The target was a bacterial Roadblock/LC7 domain-containing protein. Its binding site lay mainly along one helix and the loop leading into it, bordered by a neighboring strand and a helix near the N-terminus.

Target sequence: MIFQTVLDEIVQRAEGVLGVVIMGMDGIAIGEHIVDPSCSIQTVGIEYATAIKSIQNAAGSLSAGDVHEVIINTTSNVILLRLITPEYFVALAMTPDGNHGKARYLLRMAMPQLVEEFR

Starting minibinder, 67 residues: LEALIRLAKSLVEKSGLSPEDKAEALRIILDIVEDLVEKGEGSEEEVARASNDVLYSIKERRARAAQ

Backbone model:
């Protein structure tokens, strides 16, 4: 399954990943890889899907075009959100100690494969 | 490849990071350069973009630890 292979590679190559999910704006996960069992990446994705939709609405109101990524840096973790399509995104949670610049790179490089699956 | 490695080293050197953090940054960035070349997608633009993201992450970690 292409989704799982892509997620597994990202987790393998990035240090500090707690979990990663591919999710629709409806909150339904279509692929995941959990590294830390205490990480509720599906819950993280569901909660931030609402934020992404608000950001997409704002971008539309401002005629800014498509939202590509949202990065949420908190005390406890860093959340990387990257849109595959307007309807689907990848959510990746990682420790603050991990290099989120590398994780951003890995997510960006994964997009052609993921986008192809939604054609 | 050689030009992309020189670019990466230049960006790390200009970063102002400690020697330990520069070594970490360079390790990560050179792995990315190798990956980009392997995929046939190595450009100075992408190397600079990825390098700056890696460097920013290390600087942010340092700022967080200083709190």
């Amino acid at each position: 399954m292409i989704f799982q292979t892509v997620l597994d590679e990202i987790v393998q190559r990035a240090e500090g990943v707690l979990g990663v999910v591919i999710m629709g704006m409806d909150g339904i996960a279509i692929g995941e890889h959990i590294v830390d069992p205490s990480c509720s990446i599906q819950t993280v994705g569901i909660e931030y899907a609402t934020a992404i939709k608000s950001i997409q609405n704002a971008a539309g109101s401002l005629s800014a075009g498509d939202v590509h990524e949202v990065i949420i840096n908190t005390t406890s973790n860093v959340i990387l959100l990257r849109l595959i399509t307007p309807e689907y995104f990848v959510a990746l949670a990682m420790t603050p100690d991990g290099n989120h610049g590398k994780a951003r790179y890995l997510l960006r490089m994964a997009m052609p494969q993921l986008v192809e699956e939604f054609r | 490849l050689e030009a992309l490695i020189r670019l990466a080293k230049s960006l790390v050197e200009k970063s102002g990071l400690s020697p330990e953090d520069k070594a970490e940054a360079l390790r990560i960035i050179l792995d990315i350069v190798e990956d980009l070349v392997e995929k046939g997608e190595g450009s100075e633009e992408e190397v600079a973009r990825a390098s700056n993201d890696v460097l920013y992450s290390i600087k942010e970690r340092r700022a967080r630890a200083a709190q």

All structures and binding effects described here, however plausible, were computed rather than measured.

The site combined positive charges (R13, K102, R104 and R108) with the aromatic ring of Y105 and a largely polar stretch from P96 to H100. The binder faced it with helices 2 and 3. Each step made substitutions in the best design so far, called the parent, and was judged against that design.

Step 1 introduced R27Y, E46M and R64D, and predicted binding was weaker. In the parent, E46 formed a salt bridge with target R108, while R64 hydrogen-bonded to target N73 and the T74 backbone. Methionine lacks the charge for the first role and aspartate the reach for the second, so either loss may have mattered. The variant could not be placed reliably on the target, leaving its own contacts unknown.

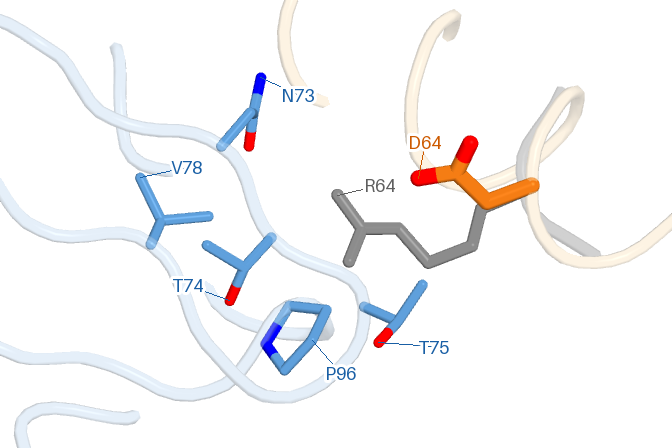
R64D near target N73, T74 and P96, with the old side chain gray, the new one orange and target residues blue. Dashes in these pictures mark polar contacts in a single prediction; the description keeps to bonds found in a majority of the models.

In step 2, the variant with V54T, S57Q and E60D greatly underperformed in silico. Binder V54 and S57 had both rested against target N99, with S57 also hydrogen-bonding to the H100 backbone. No dependable binding mode emerged, but glutamine may have been too long for a space that suited serine, and threonine put a hydroxyl where valine had offered a methyl group.

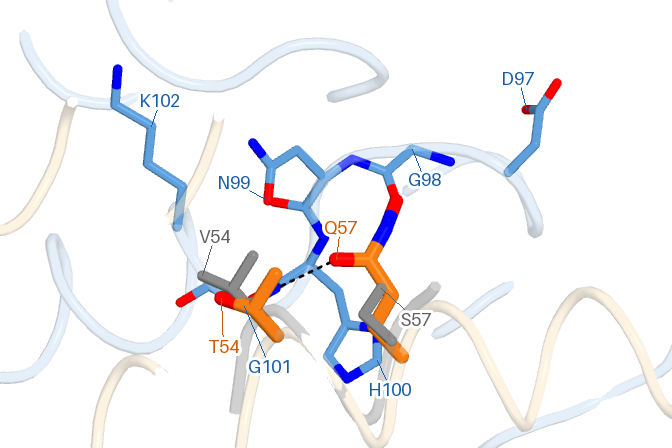
S57Q and V54T beside target N99, H100 and G101.

Predicted binding was much weaker after step 3, which combined K39M, E60F and R61Y. Removing binder K39 should have eased repulsion from target R13, yet the complex became uncertain. The two new aromatic rings, replacing flexible side chains beside target N73, H100 and D97, may have been hard to accommodate.

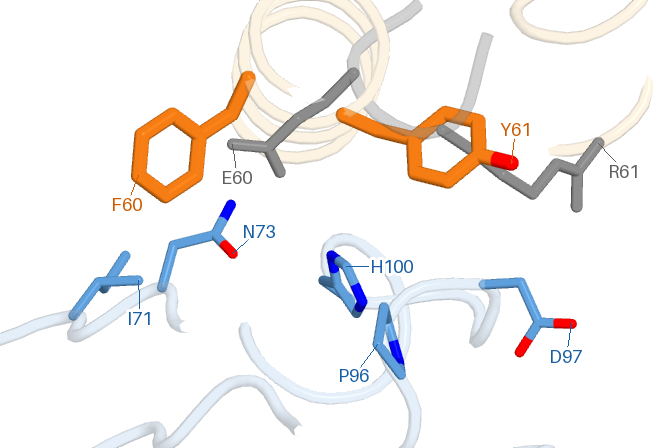
E60F and R61Y with target N73, P96, D97 and H100.

Step 4 made D31E, D35I and K39E on helix 2, and the design underperformed by a wide margin in silico. Both aspartates had formed salt bridges with target R13, with D31 also pairing with target K102 and D35 hydrogen-bonding to target Y105. Isoleucine could supply neither polar interaction of D35. The new geometry was unresolved, but an acid at position 39 evidently did not rescue the combination.

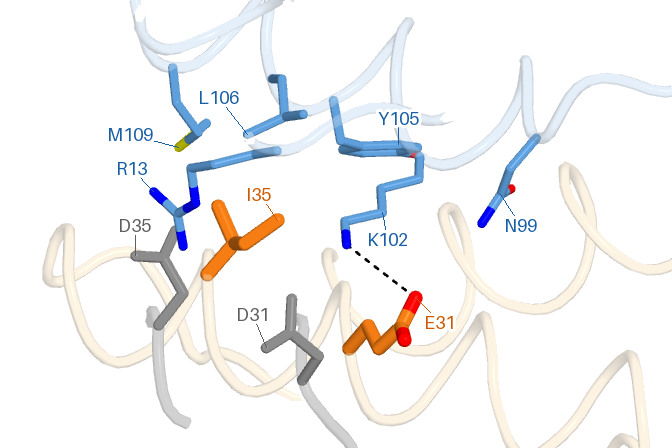
D35I and D31E facing target R13, K102 and Y105.

R27E, E46A and V54I, tested in step 5, gave far weaker predicted binding. Binder R27 had only grazed target E15, but glutamate there risked repulsion between two acids. Alanine removed the charge paired with target R108, and isoleucine added bulk beside target N99. Without a trustworthy model of the complex, these explanations could not be separated.

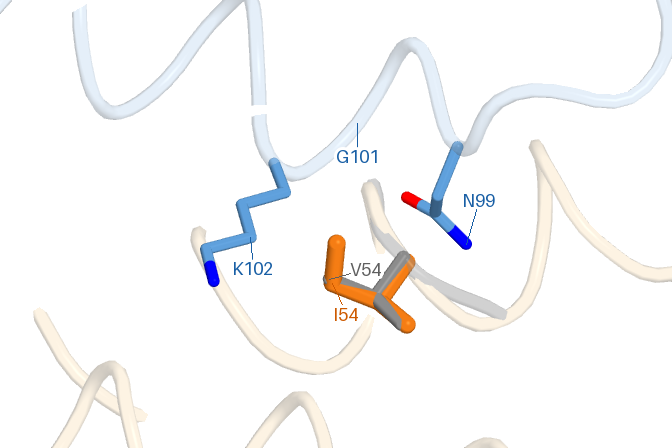
V54I overlaid on the parent's pose, near target N99, G101 and K102.

Step 6 brought I32F, I58S and R61E, and predicted binding was again much weaker. Binder I32 had lain against target K102 and Y105, where a rigid phenyl ring may not have fitted. R61E placed a negative charge near target D97, while I58 had made only marginal contact with target N99. The variant's position on the target was uncertain.

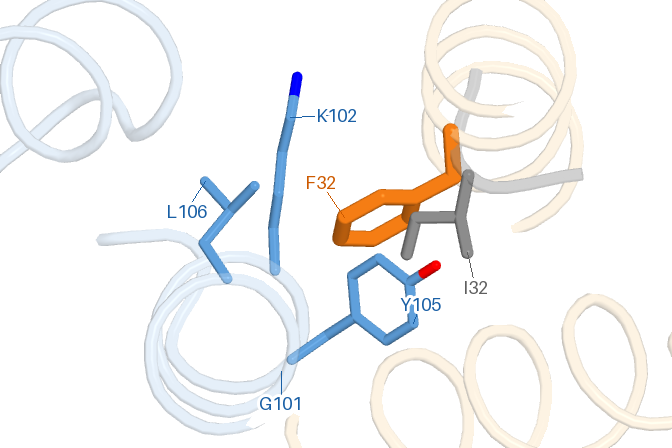
I32F among target K102, Y105 and L106.

With D35E, E46D and A50V, step 7 underperformed the parent in silico. The acid substitutions preserved charge but altered the reach toward target R13 and R108, respectively. Salt bridges depend on distance, so even these conservative changes could have been costly. Binder A50 had only brushed target Y105 and R108, and no reliable structure showed what valine did there.

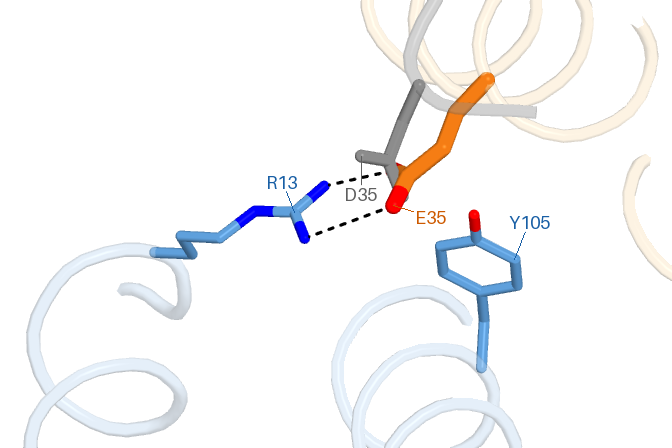
D35E alongside target R13 and Y105.

Step 8 combined D35E, D53R and S57D, which weakened predicted binding sharply. In the parent, D53 sat against target G101 and paired with R104 and R108. Arginine would bring a large positive side chain toward those positive residues, a likely source of repulsion. Aspartate at binder position 57 would also add charge close to the target H100 backbone, although the actual arrangement remained undetermined.

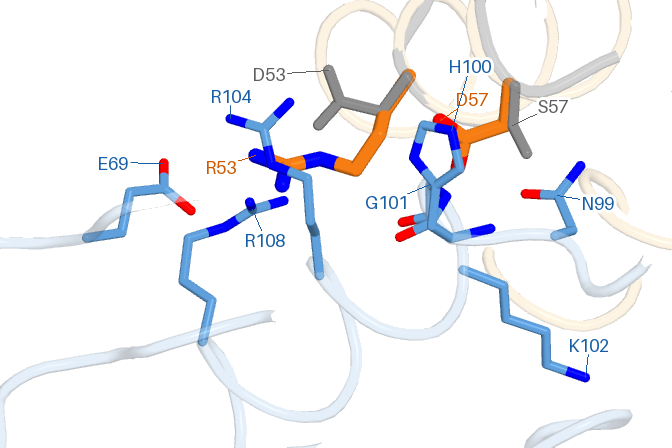
S57D and D53R superimposed on the parent's pose, with target H100, G101, R104 and R108.

The step 9 variant, carrying L36P, E46L and Y56F, underperformed heavily in silico. Binder L36 had packed against target Y105, and proline, which lacks a backbone amide hydrogen, may have distorted helix 2 there. E46L removed a salt-bridge partner of target R108, whereas Y56F retained the ring that had met target H100. No convincing complex was obtained.

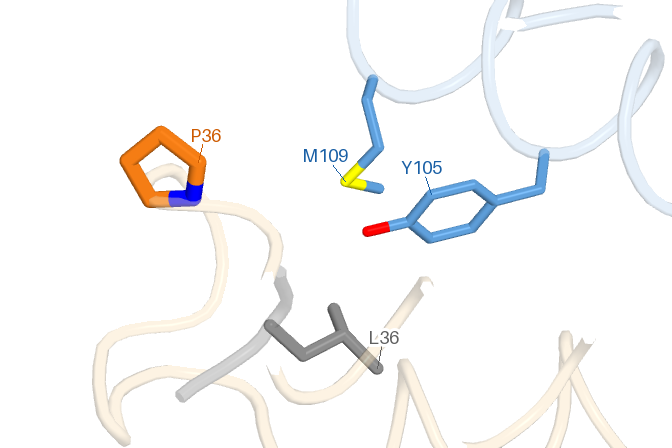
L36P mapped onto the parent's pose beside target Y105 and M109.

In step 10, I28L, L36W and E41M left predicted binding weaker. Binder I28 had fitted against target N99 and K102, and E41 had scarcely reached target M109. Different branching at position 28, or a bulky indole next to target Y105, could have disturbed the packing, but the model was too uncertain to tell.

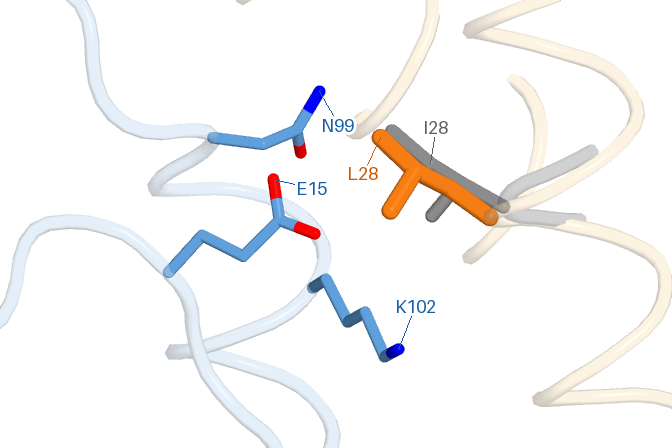
I28L near target E15, N99 and K102.

Step 11 tested E46T, E60Q and R61K, and the result underperformed in silico. Glutamine could in principle still hydrogen-bond to target N73 and H100, and lysine kept a positive charge near target D97. Threonine could not replace the salt bridge to target R108, making it a plausible cause, though the variant's contacts could not be established.

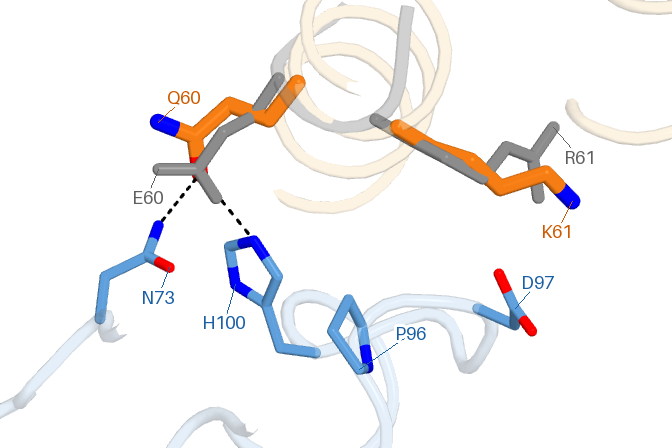
E60Q and R61K with target N73, P96, D97 and H100.

Step 12 introduced R49M, A50V and E60L, and the design greatly outperformed the parent in silico. Binder R49 had pressed a positive charge close to target R108, whereas the neutral M49 made only glancing contact with it. V50, like the alanine before it, lightly touched target Y105 and R108. L60 gave up the glutamate's hydrogen bonds to target N73 and H100 and packed against N73 instead. Elsewhere, binder S57 gained a hydrogen bond to the target H100 side chain, and R61 gained contact with target P96.

Relief of charge repulsion and a better seating of helix 3 were both reasonable explanations, but no substitution was tested alone. All three were carried forward in the new parent.

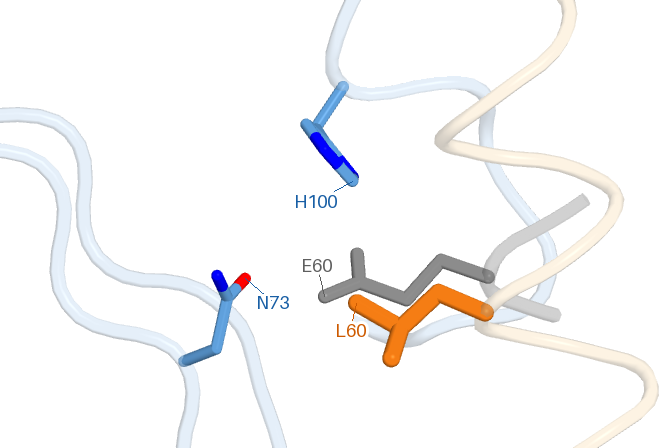
E60L beside target N73 and H100.

Adding I28M, K39M and S57T in step 13 made predicted binding much weaker. In this parent, S57 hydrogen-bonded to both the backbone and the side chain of target H100. Threonine kept the hydroxyl, but its extra methyl group may have crowded that arrangement. The methionines also altered side chains that had packed against target N99, K102 and M109, and no clear binding mode remained.

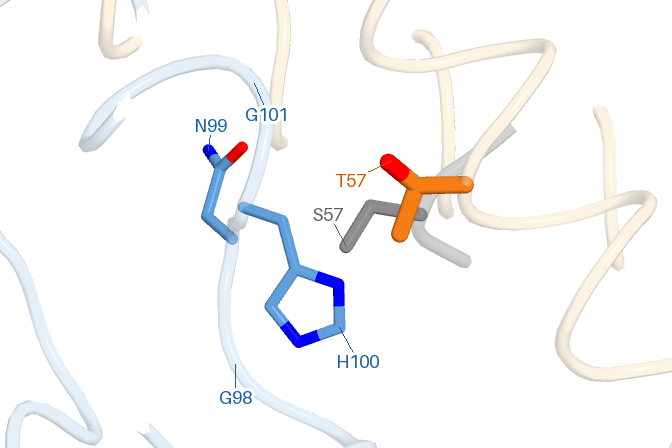
S57T next to target N99, H100 and G101.

Step 14, with D31N, E46P and V54L, underperformed severely in silico. Binder D31 and E46 had formed salt bridges with target K102 and R108, and both charges were now gone. Proline might also have strained helix 3, and leucine might have been too large beside target N99. The variant had no well-defined placement against which to check these ideas.

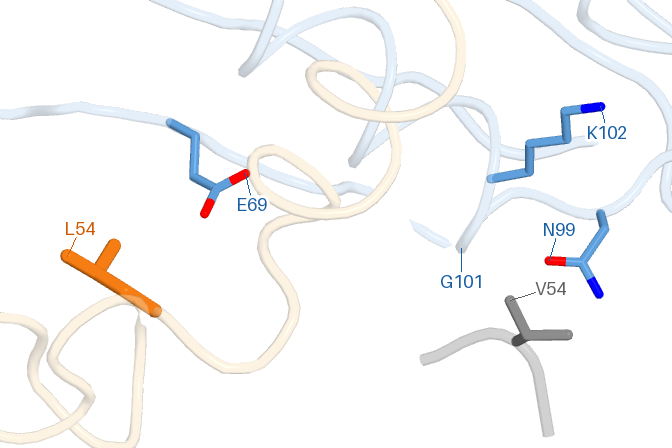
V54L laid over the parent's pose, near target N99, G101 and K102.

E38R, S57D and R61L followed in step 15, and predicted binding was far weaker. Binder E38 had no consistent target contact, so suspicion fell mainly on the other positions. Aspartate could not donate a hydrogen bond to target H100 as a serine hydroxyl could, and leucine removed the positive charge beside target D97. The new contacts themselves could not be assigned.

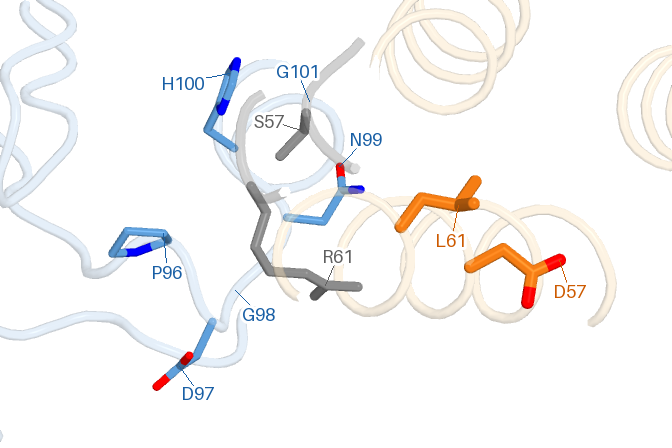
S57D and R61L overlaid on the parent's pose, with target P96, D97, N99 and H100.

In step 16, the combination of I32N, V54L and R64S greatly underperformed in silico. Asparagine put a polar amide where I32 had offered a hydrophobic surface to target K102 and Y105. Serine was probably too short to reach target T74 and P96 as R64 had, and leucine again enlarged the residue facing target N99. The modelled complex was too doubtful to single out a cause.

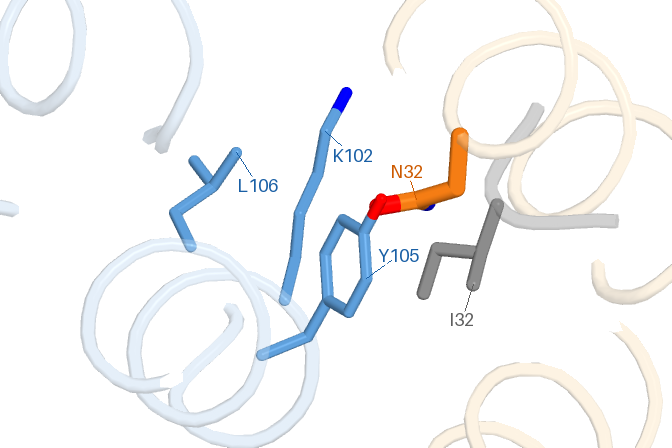
I32N facing target K102, Y105 and L106.

Step 17 made L1M, E41L and R61K, and predicted binding was stronger. In a binder loop, L41 packed against target M109, which glutamate had hardly touched, pairing two hydrophobic side chains. K61 lay against target D97, giving up the arginine's hydrogen bond to that residue's backbone and its contact with target P96. Binder D53 also lost its packing against target G101, and position 1 had no stable contact before or after.

The new hydrophobic contact was the most evident explanation, although its contribution was not isolated. All three substitutions passed into the parent.

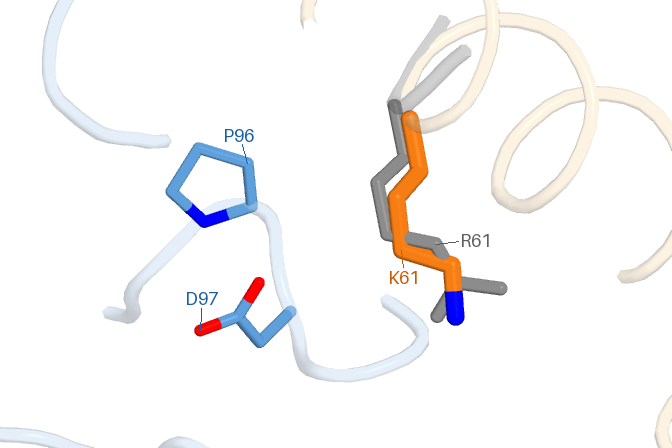
R61K beside target P96 and D97.

With D35M, D53N and R64H in step 18, predicted binding became much weaker. Binder D35 had joined target R13 and Y105, and D53 had formed a salt bridge with target R104, so the variant lost a complementary charge on each contacting helix. Histidine may also have fallen short of the target T74 backbone. No reliable complex was found, and the parent was retained.

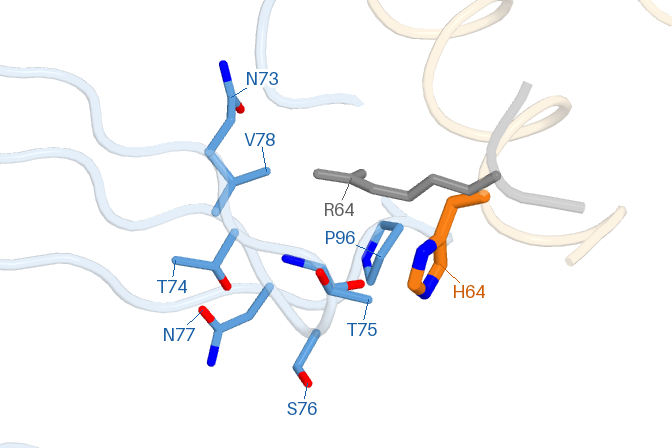
R64H superimposed on the parent's pose, near target N73, T74 and P96.

The best design was therefore the product of step 17, carrying L1M, E41L, R49M, A50V, E60L and R61K. It far outperformed the starting design in silico, and its interface was predicted with confidence.

Final sequence: MEALIRLAKSLVEKSGLSPEDKAEALRIILDIVEDLVEKGLGSEEEVAMVSNDVLYSIKLKRARAAQ

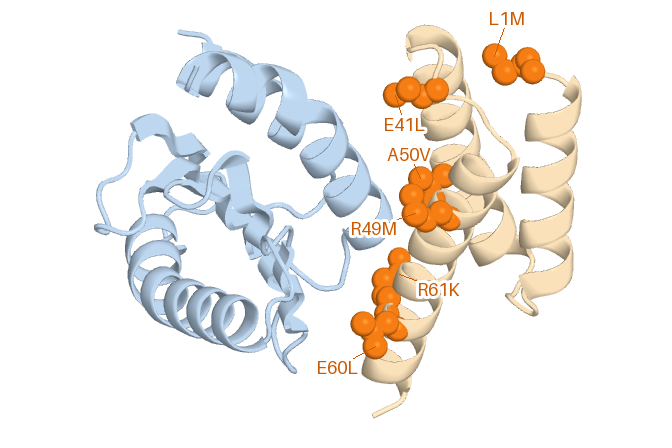
The final complex, with the target pale blue, the binder pale orange and side chains that differ from the start as orange spheres.

The predictions favored a binder that surrounded a hydrophobic patch with acids matched to the target's positive charges. Binder I32, L36 and V50 packed around target Y105, flanked by I28 against target N99 and K102 and by L41 against target M109. Among the binder's acids, D31 paired with target R13 and K102, D35 with R13, E46 with R108, and D53 with R104. Along the target's P96 to H100 stretch, the preferred binder residues were a compact V54, a small hydrogen-bonding S57, an aromatic Y56, a positive residue at 61 and a long R64 that also reached the target T74 backbone. Neutral, nonaromatic side chains at binder positions 49 and 60 accompanied the largest predicted gain.

The predictions disfavored combinations that removed or resized those acids, enlarged positions 54 or 57, shortened R64, replaced the aliphatic residues at 32 and 36 with aromatic or polar ones, or put proline in a contacting helix. Because the substitutions came in groups, these preferences were inferences: A50V and R61K each appeared in a design that underperformed in silico as well as in the best one.